# Nanobody substitutions against an XRE family regulator

The target is an XRE family transcriptional regulator from Eubacterium.

Target sequence: MDKKFEIGNKIREIRIKKNISVFELAYRTKTSQSHIYQIEGGAQNMSIELLFKIADTLETDPNTILGVKNTVASVDEALNELPFEMKSKLSVLFGAMINQIKEQETTN

Starting nanobody, numbered sequentially rather than by an antibody scheme: QVQLQESGGGLVQAGGSLRLSCAASGSSVRGNIMTWYRQAPGKQREWVATMDERGGLFYASSVEGRFTLSRDNAKNTVYLQMNSLKPEDTAVYYCNLKERIRSYWGQGTQVTVSS

Structure prediction before any mutation:
């Protein structure tokens, strides 16, 4: 199963459980209903910015949407099970994501 | 002016079946989110099942495989077919219609499952 399909289905499940329409999610995240449908169906990537807007609107954290446990211990456990080269690449990626989010918050 | 009327509740023995209806007026069951919730005495309201804007069906794990949502667009009504009922399913069942950002509730229908 494609990772995009898993993430999209998770967004849809959370949205449905919180009784939030596609209209409302699109409106509050400043995107189109078509884009939300594509993301939920796994047909479209979403930006890190949109991921955080969706998480905020759904009152959940991005790790729940991504299917990662929301604890430092669980992330550390998963990283320790990887080969060193992959662990190193993921650590750099997570750091870059965090820094990019921080910089976006200060621009504007 | 959106109104929802639930019906079909009643008393049934464990293992039995009931079909709940939610008839809508003032808005359409097609193209909106239709959700069933239930609330047992002394407990918080619990999500049961949803039909989303495109007809996608979602069920709580406690009812999946036993409950089935359906819709009749001509009657502007959604149905919850409840099979293999258990005493734990005893509750007041509420229908909800979500139209864009607005949410509308029915009055509820009592379902009682005896052992």

All structures and binding effects described here are computed predictions, not measurements.

## Round 1: I to L at position 33

Problem. What happens when CDR1 changes from I to L at position 33?

Solution. The result is a predicted gain. I33 rests against target S21, whereas L33 meets target N19 and I20, although binder K98 stops packing against N19. Leucine branches farther from the backbone, which may fit this target loop better. This variant becomes the template, the running best on which later substitutions are made.

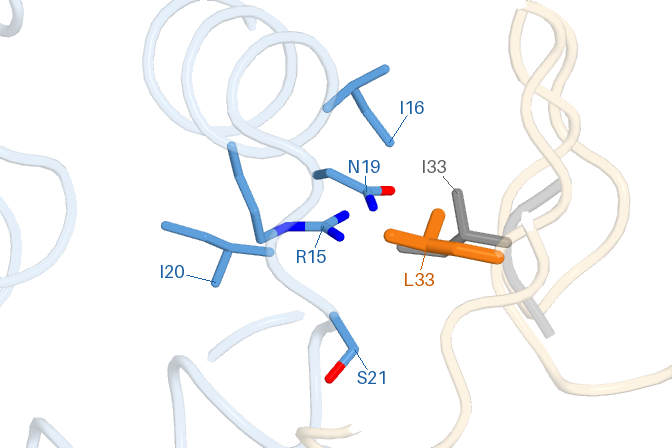
I to L at position 33 near target N19, I20 and S21, with the old side chain gray, the new one orange and target residues blue. These views use one predicted model apiece and draw its polar contacts as dashes; the discussion ignores those that don't recur across predictions.

## Round 2: L to I at 33, D to E at 52, K to R at 98, I to R at 101

Problem. How do these substitutions, spread over all three CDRs, fare together?

Solution. They come out far behind in the prediction. In the template, L33 touches target N19 and I20, D52 grazes target R12 and I16, K98 bonds to target N19 and E24, and I101 lies against target F23 and E24. The variant cannot be placed reliably, so contacts cannot identify the cause. The template stands.

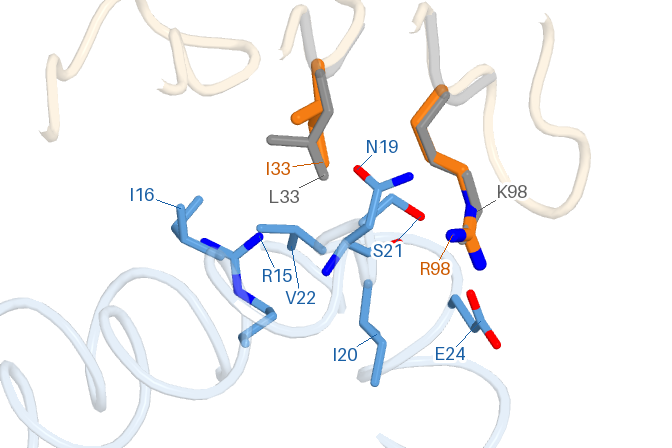
K to R at position 98 and L to I at position 33, overlaid on the template's pose near target N19, I20 and E24.

## Round 3: R to M at position 100

Problem. What does R to M at position 100, in CDR3, do?

Solution. Predicted binding is essentially unchanged. Both residues lie against target F23 and hydrogen-bond to target S21 through their own backbone. A long side chain apparently serves with or without a charge. The template keeps R100.

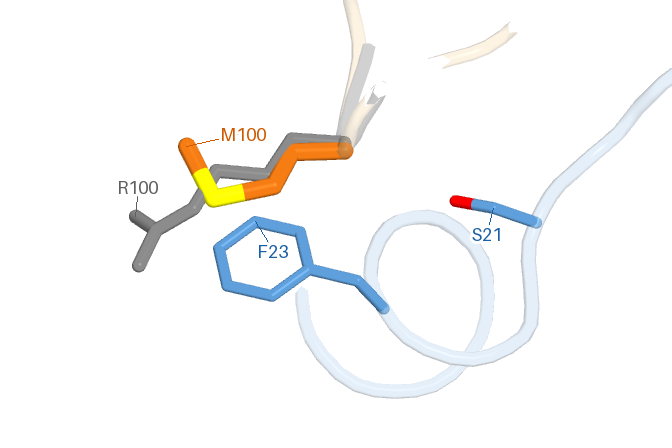
R to M at position 100, beside target S21 and F23.

## Round 4: F to Y at position 58

Problem. F to Y at position 58 adds a hydroxyl in CDR2. What follows?

Solution. The prediction is about even. Either ring covers target R12 and I16, and the hydroxyl finds no new partner. F58 stays in the template.

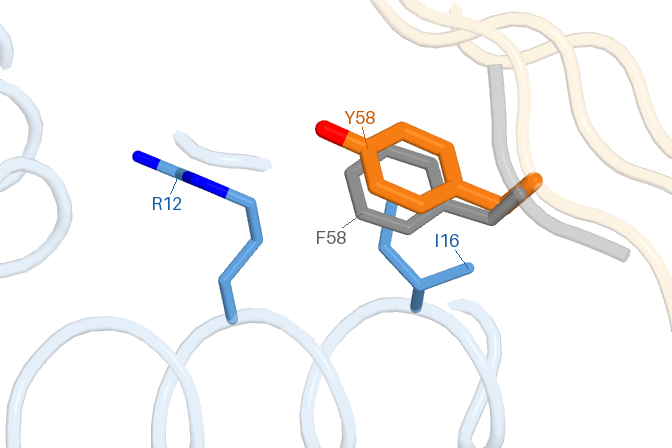
F to Y at position 58, beside target R12 and I16.

## Round 5: E to K at position 53

Problem. How does the design respond to E to K at position 53, a charge reversal in CDR2?

Solution. It suffers a large predicted loss. E53 forms a salt bridge with target R15, contacts target S21 and V22, and hydrogen-bonds to the V22 backbone. The lysine variant has no dependable pose, plausibly because it removes that pairing and brings two positive charges together. E53 is retained.

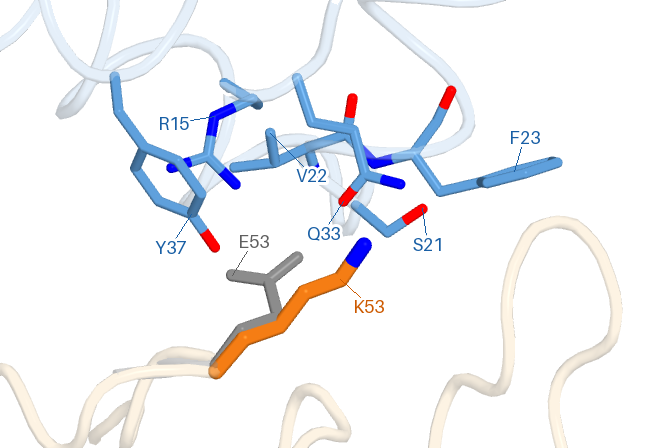
E to K at position 53, overlaid on the template's pose near target R15, S21 and V22.

## Round 6: T to N at 35, T to S at 50, F to V at 58, R to I at 100

Problem. What is the joint effect of these substitutions across the CDRs?

Solution. They are expected to hurt badly, and none is kept. Template T35 skims target N19, T50 and F58 cover target I16, and R100 meets target S21 and F23. Smaller side chains at 50 and 58 might leave I16 exposed, but without a trustworthy model of the complex that remains a guess.

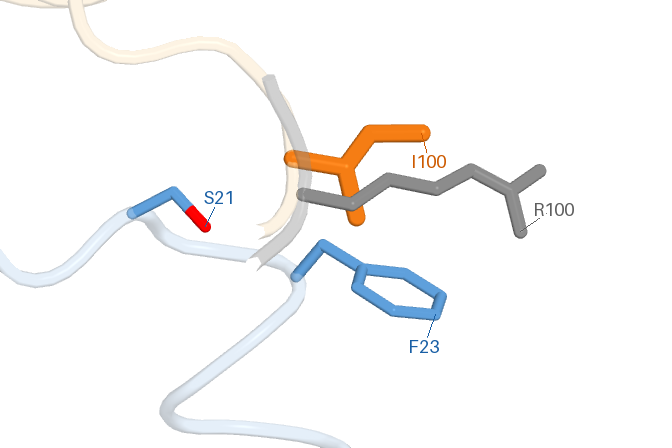
R to I at position 100, with target S21 and F23.

## Round 7: L to Y at position 33

Problem. What comes of putting a ring into CDR1, with L to Y at position 33?

Solution. This is computed to be strongly unfavorable. Y33 trades leucine's contact with target N19 for S21, keeps I20 and hydrogen-bonds to target R15. Elsewhere, binder Y37 reaches N19, and binder E53 gains hydrogen bonds to target S21 and the F23 backbone. However, E53 loses its salt bridge to R15, while binder W47 and T50 leave target K17 and I16. The bulky ring seems to disturb interactions worth more than those it creates. L33 remains.

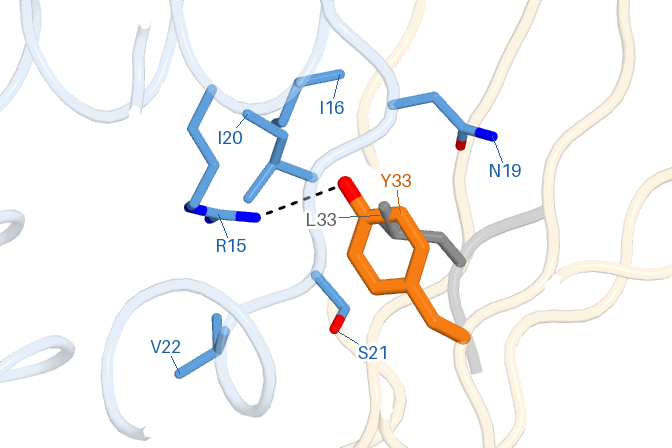
L to Y at position 33, among target R15, N19, I20 and S21.

## Round 8: E to N at position 53

Problem. How does a neutral amide perform, with E to N at position 53?

Solution. The predicted loss is large. N53 hydrogen-bonds to target Y37 but gives up glutamate's interactions with target R15, S21 and V22. Together with round 5, this suggests that polarity alone is insufficient and that glutamate's charge, perhaps with its reach, matters. The template is unchanged.

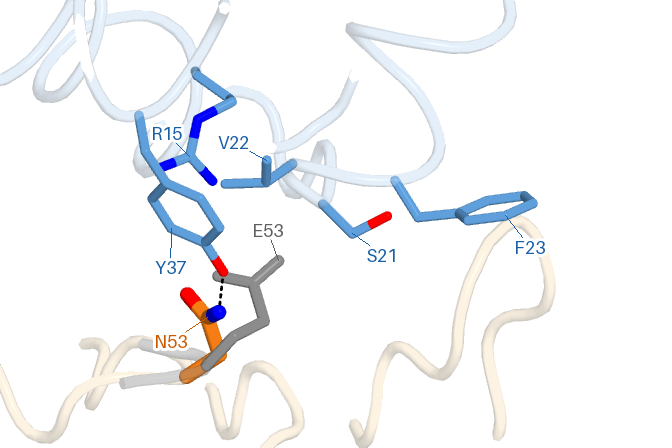
E to N at position 53, near target R15, V22 and Y37.

## Round 9: F to L at position 58

Problem. F to L at position 58 makes an aromatic residue aliphatic. What is the effect?

Solution. Leucine comes out ahead in the prediction and joins the template. It keeps contact with target I16 and exchanges target R12 for E13. Binder K98 again packs against target N19, while binder L33 leaves target I20. A compact hydrophobic group may sit against this helix more comfortably than a ring.

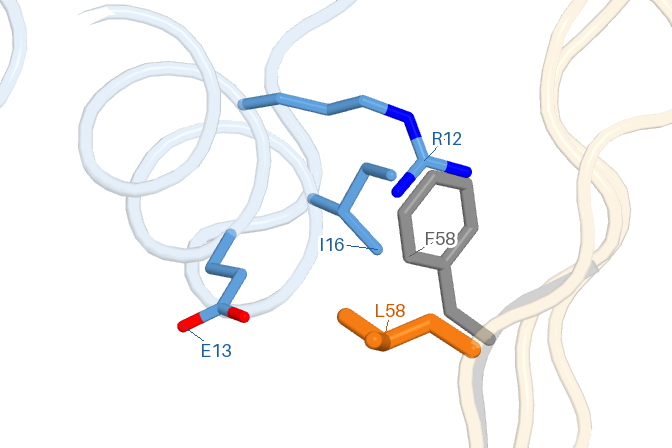
F to L at position 58, beside target R12, E13 and I16.

## Round 10: V to I at 29, L to I at 33, L to F at 58, R to S at 102

Problem. What happens when two reversions accompany new substitutions in CDR1 and CDR3?

Solution. The combination is expected to hurt and is dropped. Binder positions 29 and 102 make no consistent contact before or after. I33 loses target N19 but retains S21, F58 returns from target E13 to R12, and binder S103 loses a hydrogen bond to N19. Rounds 1 and 9 make the reversions the likely cause, though this round does not separate them from the rest.

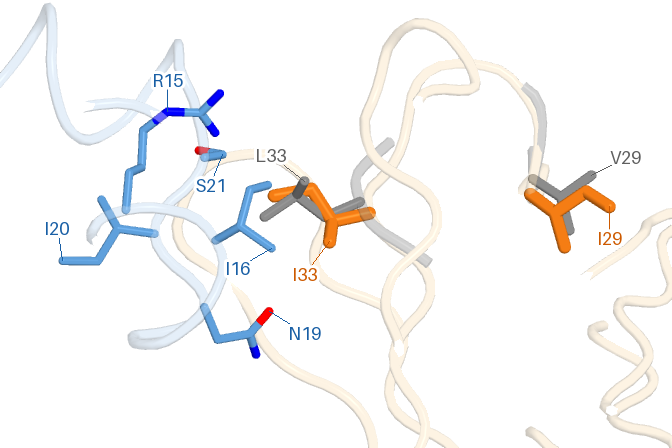
L to I at position 33 and V to I at position 29, with target N19, I20 and S21.

## Round 11: L to Y at 33, T to D at 35, G to E at 56, L to T at 57

Problem. How does this more polar version of CDR1 and CDR2 compare?

Solution. It falls far behind in the prediction, so the template holds. L33 contacts target N19 and S21 beforehand, while T35 grazes target N19, and G56 and L57 graze target R12. No convincing pose emerges afterward. Y33 is a suspect given round 7, but the other substitutions may contribute.

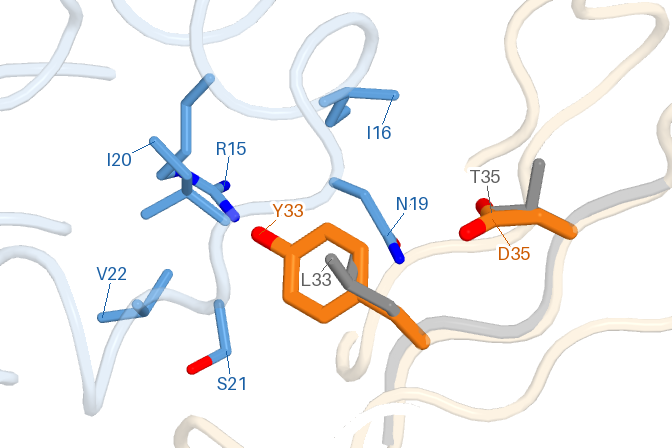
L to Y at position 33 and T to D at position 35, overlaid on the template's pose near target I16, N19 and S21.

## Round 12: L to P at position 57

Problem. What results from constraining the CDR2 backbone with L to P at position 57?

Solution. The computed effect is neutral. Both residues only brush target R12, and a new hydrogen bond from the binder's G56 backbone to R12 brings no evident advantage. The template keeps L57.

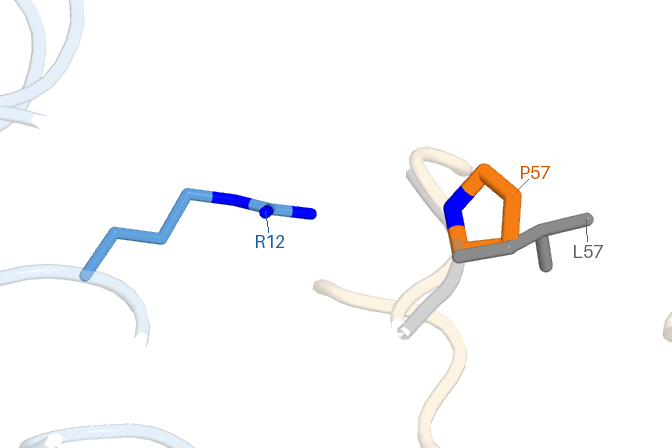
L to P at position 57, near target R12.

## Round 13: R to I at position 54

Problem. How does R to I at position 54, in CDR2, affect the design?

Solution. The prediction hardly moves. Isoleucine leans on target Y37 as arginine does, suggesting that this contact needs no charge. Binder K98 loses its packing against target N19 at little apparent cost. R54 stays.

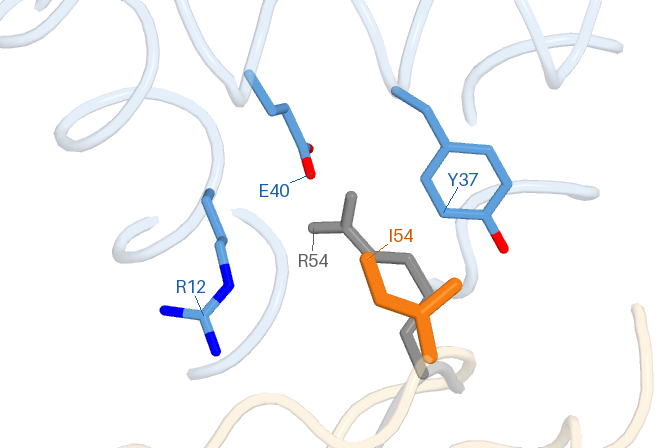
R to I at position 54, near target R12, Y37 and E40.

## Round 14: S to A at position 103

Problem. S to A at position 103 removes a CDR3 hydroxyl. What follows?

Solution. The two designs are predicted to be about level. Serine hydrogen-bonds to target N19, which alanine scarcely reaches. That bond may be worth little, since water can satisfy the same groups. S103 is kept in this round.

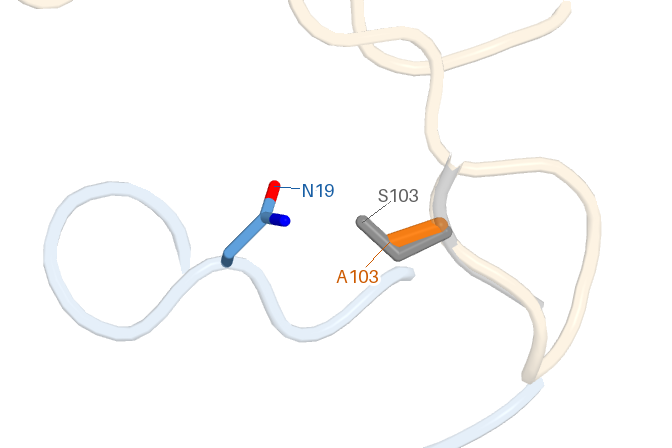
S to A at position 103, beside target N19.

## Round 15: T to I at 50, G to Y at 56, I to M at 101, S to A at 103

Problem. What do these CDR2 and CDR3 substitutions do together?

Solution. They are computed to be favorable, and all enter the template. I50 adds target K17 to threonine's contact with I16. Where G56 only skims target R12, Y56 lies along target R12, E13 and I16 and hydrogen-bonds to N9 and E13. M101 keeps target F23 and E24 and extends to Y27, while A103 gives up the bond to target N19.

Nearby, binder D52 switches its salt bridge from target R12 to R15, and both D52 and binder L33 pick up target I16. Packing is lost between L33 and target S21, and between binder K98 and N19. Fuller coverage of the target's helices probably explains the gain. No single substitution can be credited, although A103 alone is neutral in round 14.

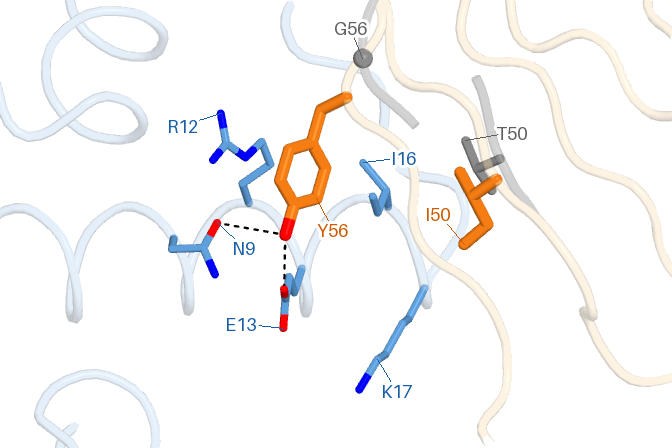
G to Y at position 56 and T to I at position 50, with target N9, R12, E13, I16 and K17.

## Round 16: L to F at 33, E to N at 53, R to P at 54, L to F at 58

Problem. Where does this set of CDR1 and CDR2 substitutions land?

Solution. It gives a large predicted loss and is discarded. F33 adds target I20 and S21, and P54 still meets target Y37. N53 keeps the hydrogen bond to target V22 but lacks the R15 salt bridge, and F58 exchanges target E13 and K17 for R12. The binder shifts, with I50 leaving K17 and Y56 losing its hydrogen bonds. Earlier rounds point toward N53 and F58, without apportioning the loss.

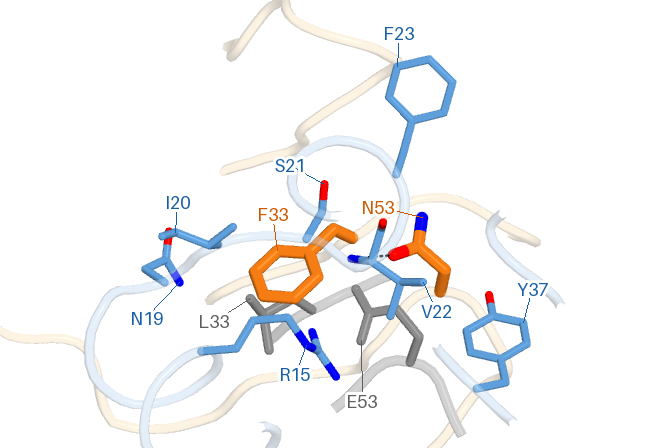
L to F at position 33 and E to N at position 53, near target R15, N19, S21 and V22.

## Round 17: E to Y at position 53

Problem. How does an aromatic residue fare, with E to Y at position 53?

Solution. It is expected to hurt severely. Glutamate engages target R15 and the V22 backbone, while the tyrosine variant finds no reliable placement. Like lysine and asparagine, tyrosine lacks the negative charge this site appears to need. The template retains E53.

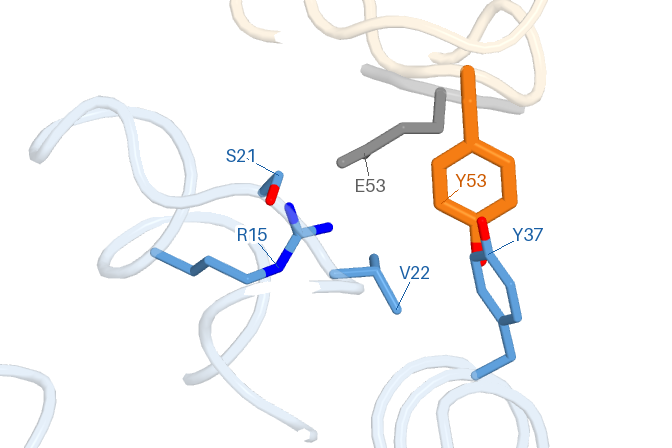
E to Y at position 53, overlaid on the template's pose near target R15, V22 and Y37.

## Round 18: R to M at position 54

Problem. What is the effect of R to M at position 54?

Solution. The prediction is roughly a tie, so R54 remains. Methionine preserves the contact with target Y37, though binder I50 loses target K17. As in round 13, a nonpolar surface seems sufficient against the ring.

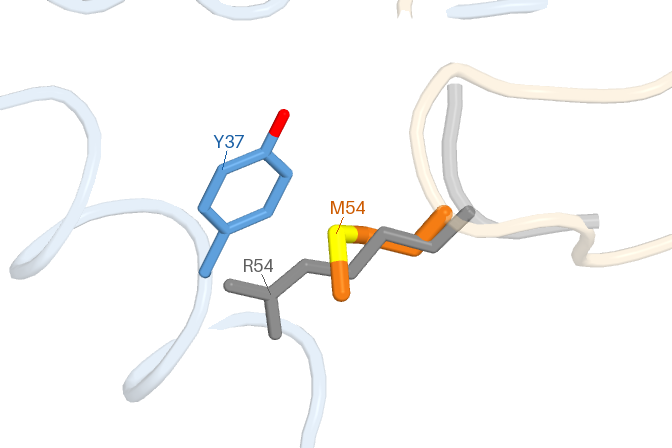
R to M at position 54, beside target Y37.

## The resulting design

The best design is the round 15 template, which comes out far ahead of the start in the prediction and has a confidently modelled interface. It carries L33, I50, Y56, L58, M101 and A103.

Final sequence: QVQLQESGGGLVQAGGSLRLSCAASGSSVRGNLMTWYRQAPGKQREWVAIMDERGYLLYASSVEGRFTLSRDNAKNTVYLQMNSLKPEDTAVYYCNLKERMRAYWGQGTQVTVSS

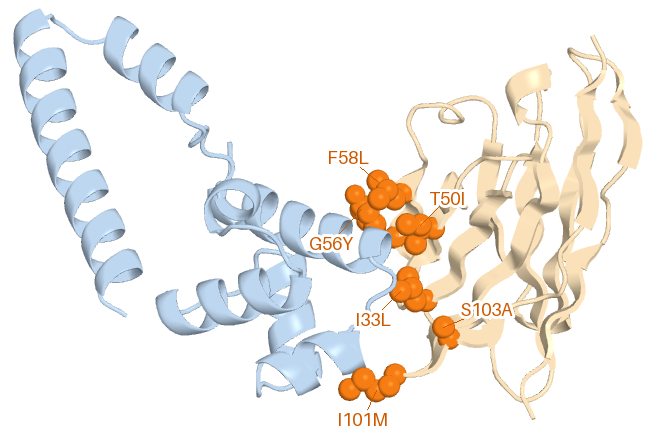
The whole final complex, with the target pale blue, the binder pale orange and side chains that differ from the start as orange spheres.

## What this target wants

The predictions most clearly favor glutamate at binder position 53, paired with target R15 and the V22 backbone. Binder D52 also pairs with R15, though it sits near the like-charged target E40.

Around target I16 and K17, they favor well-fitted hydrophobic side chains: leucine at binder positions 33 and 58, alongside framework W47. Binder I50, Y56 and M101 are favored as a group, with the tyrosine offering both packing and hydrogen bonds, and the methionine reaching target F23 and Y27. Binder N96 and K98 supply polar contacts to target N19, and K98 a salt bridge to target E24, though neither is tested alone.

Binder positions 54 and 100 accept the nonpolar replacements tried singly, while 57 tolerates proline and 103 alanine. The predictions argue against losing the acid at 53, placing tyrosine at 33, or returning to isoleucine at 33 or a ring at 58.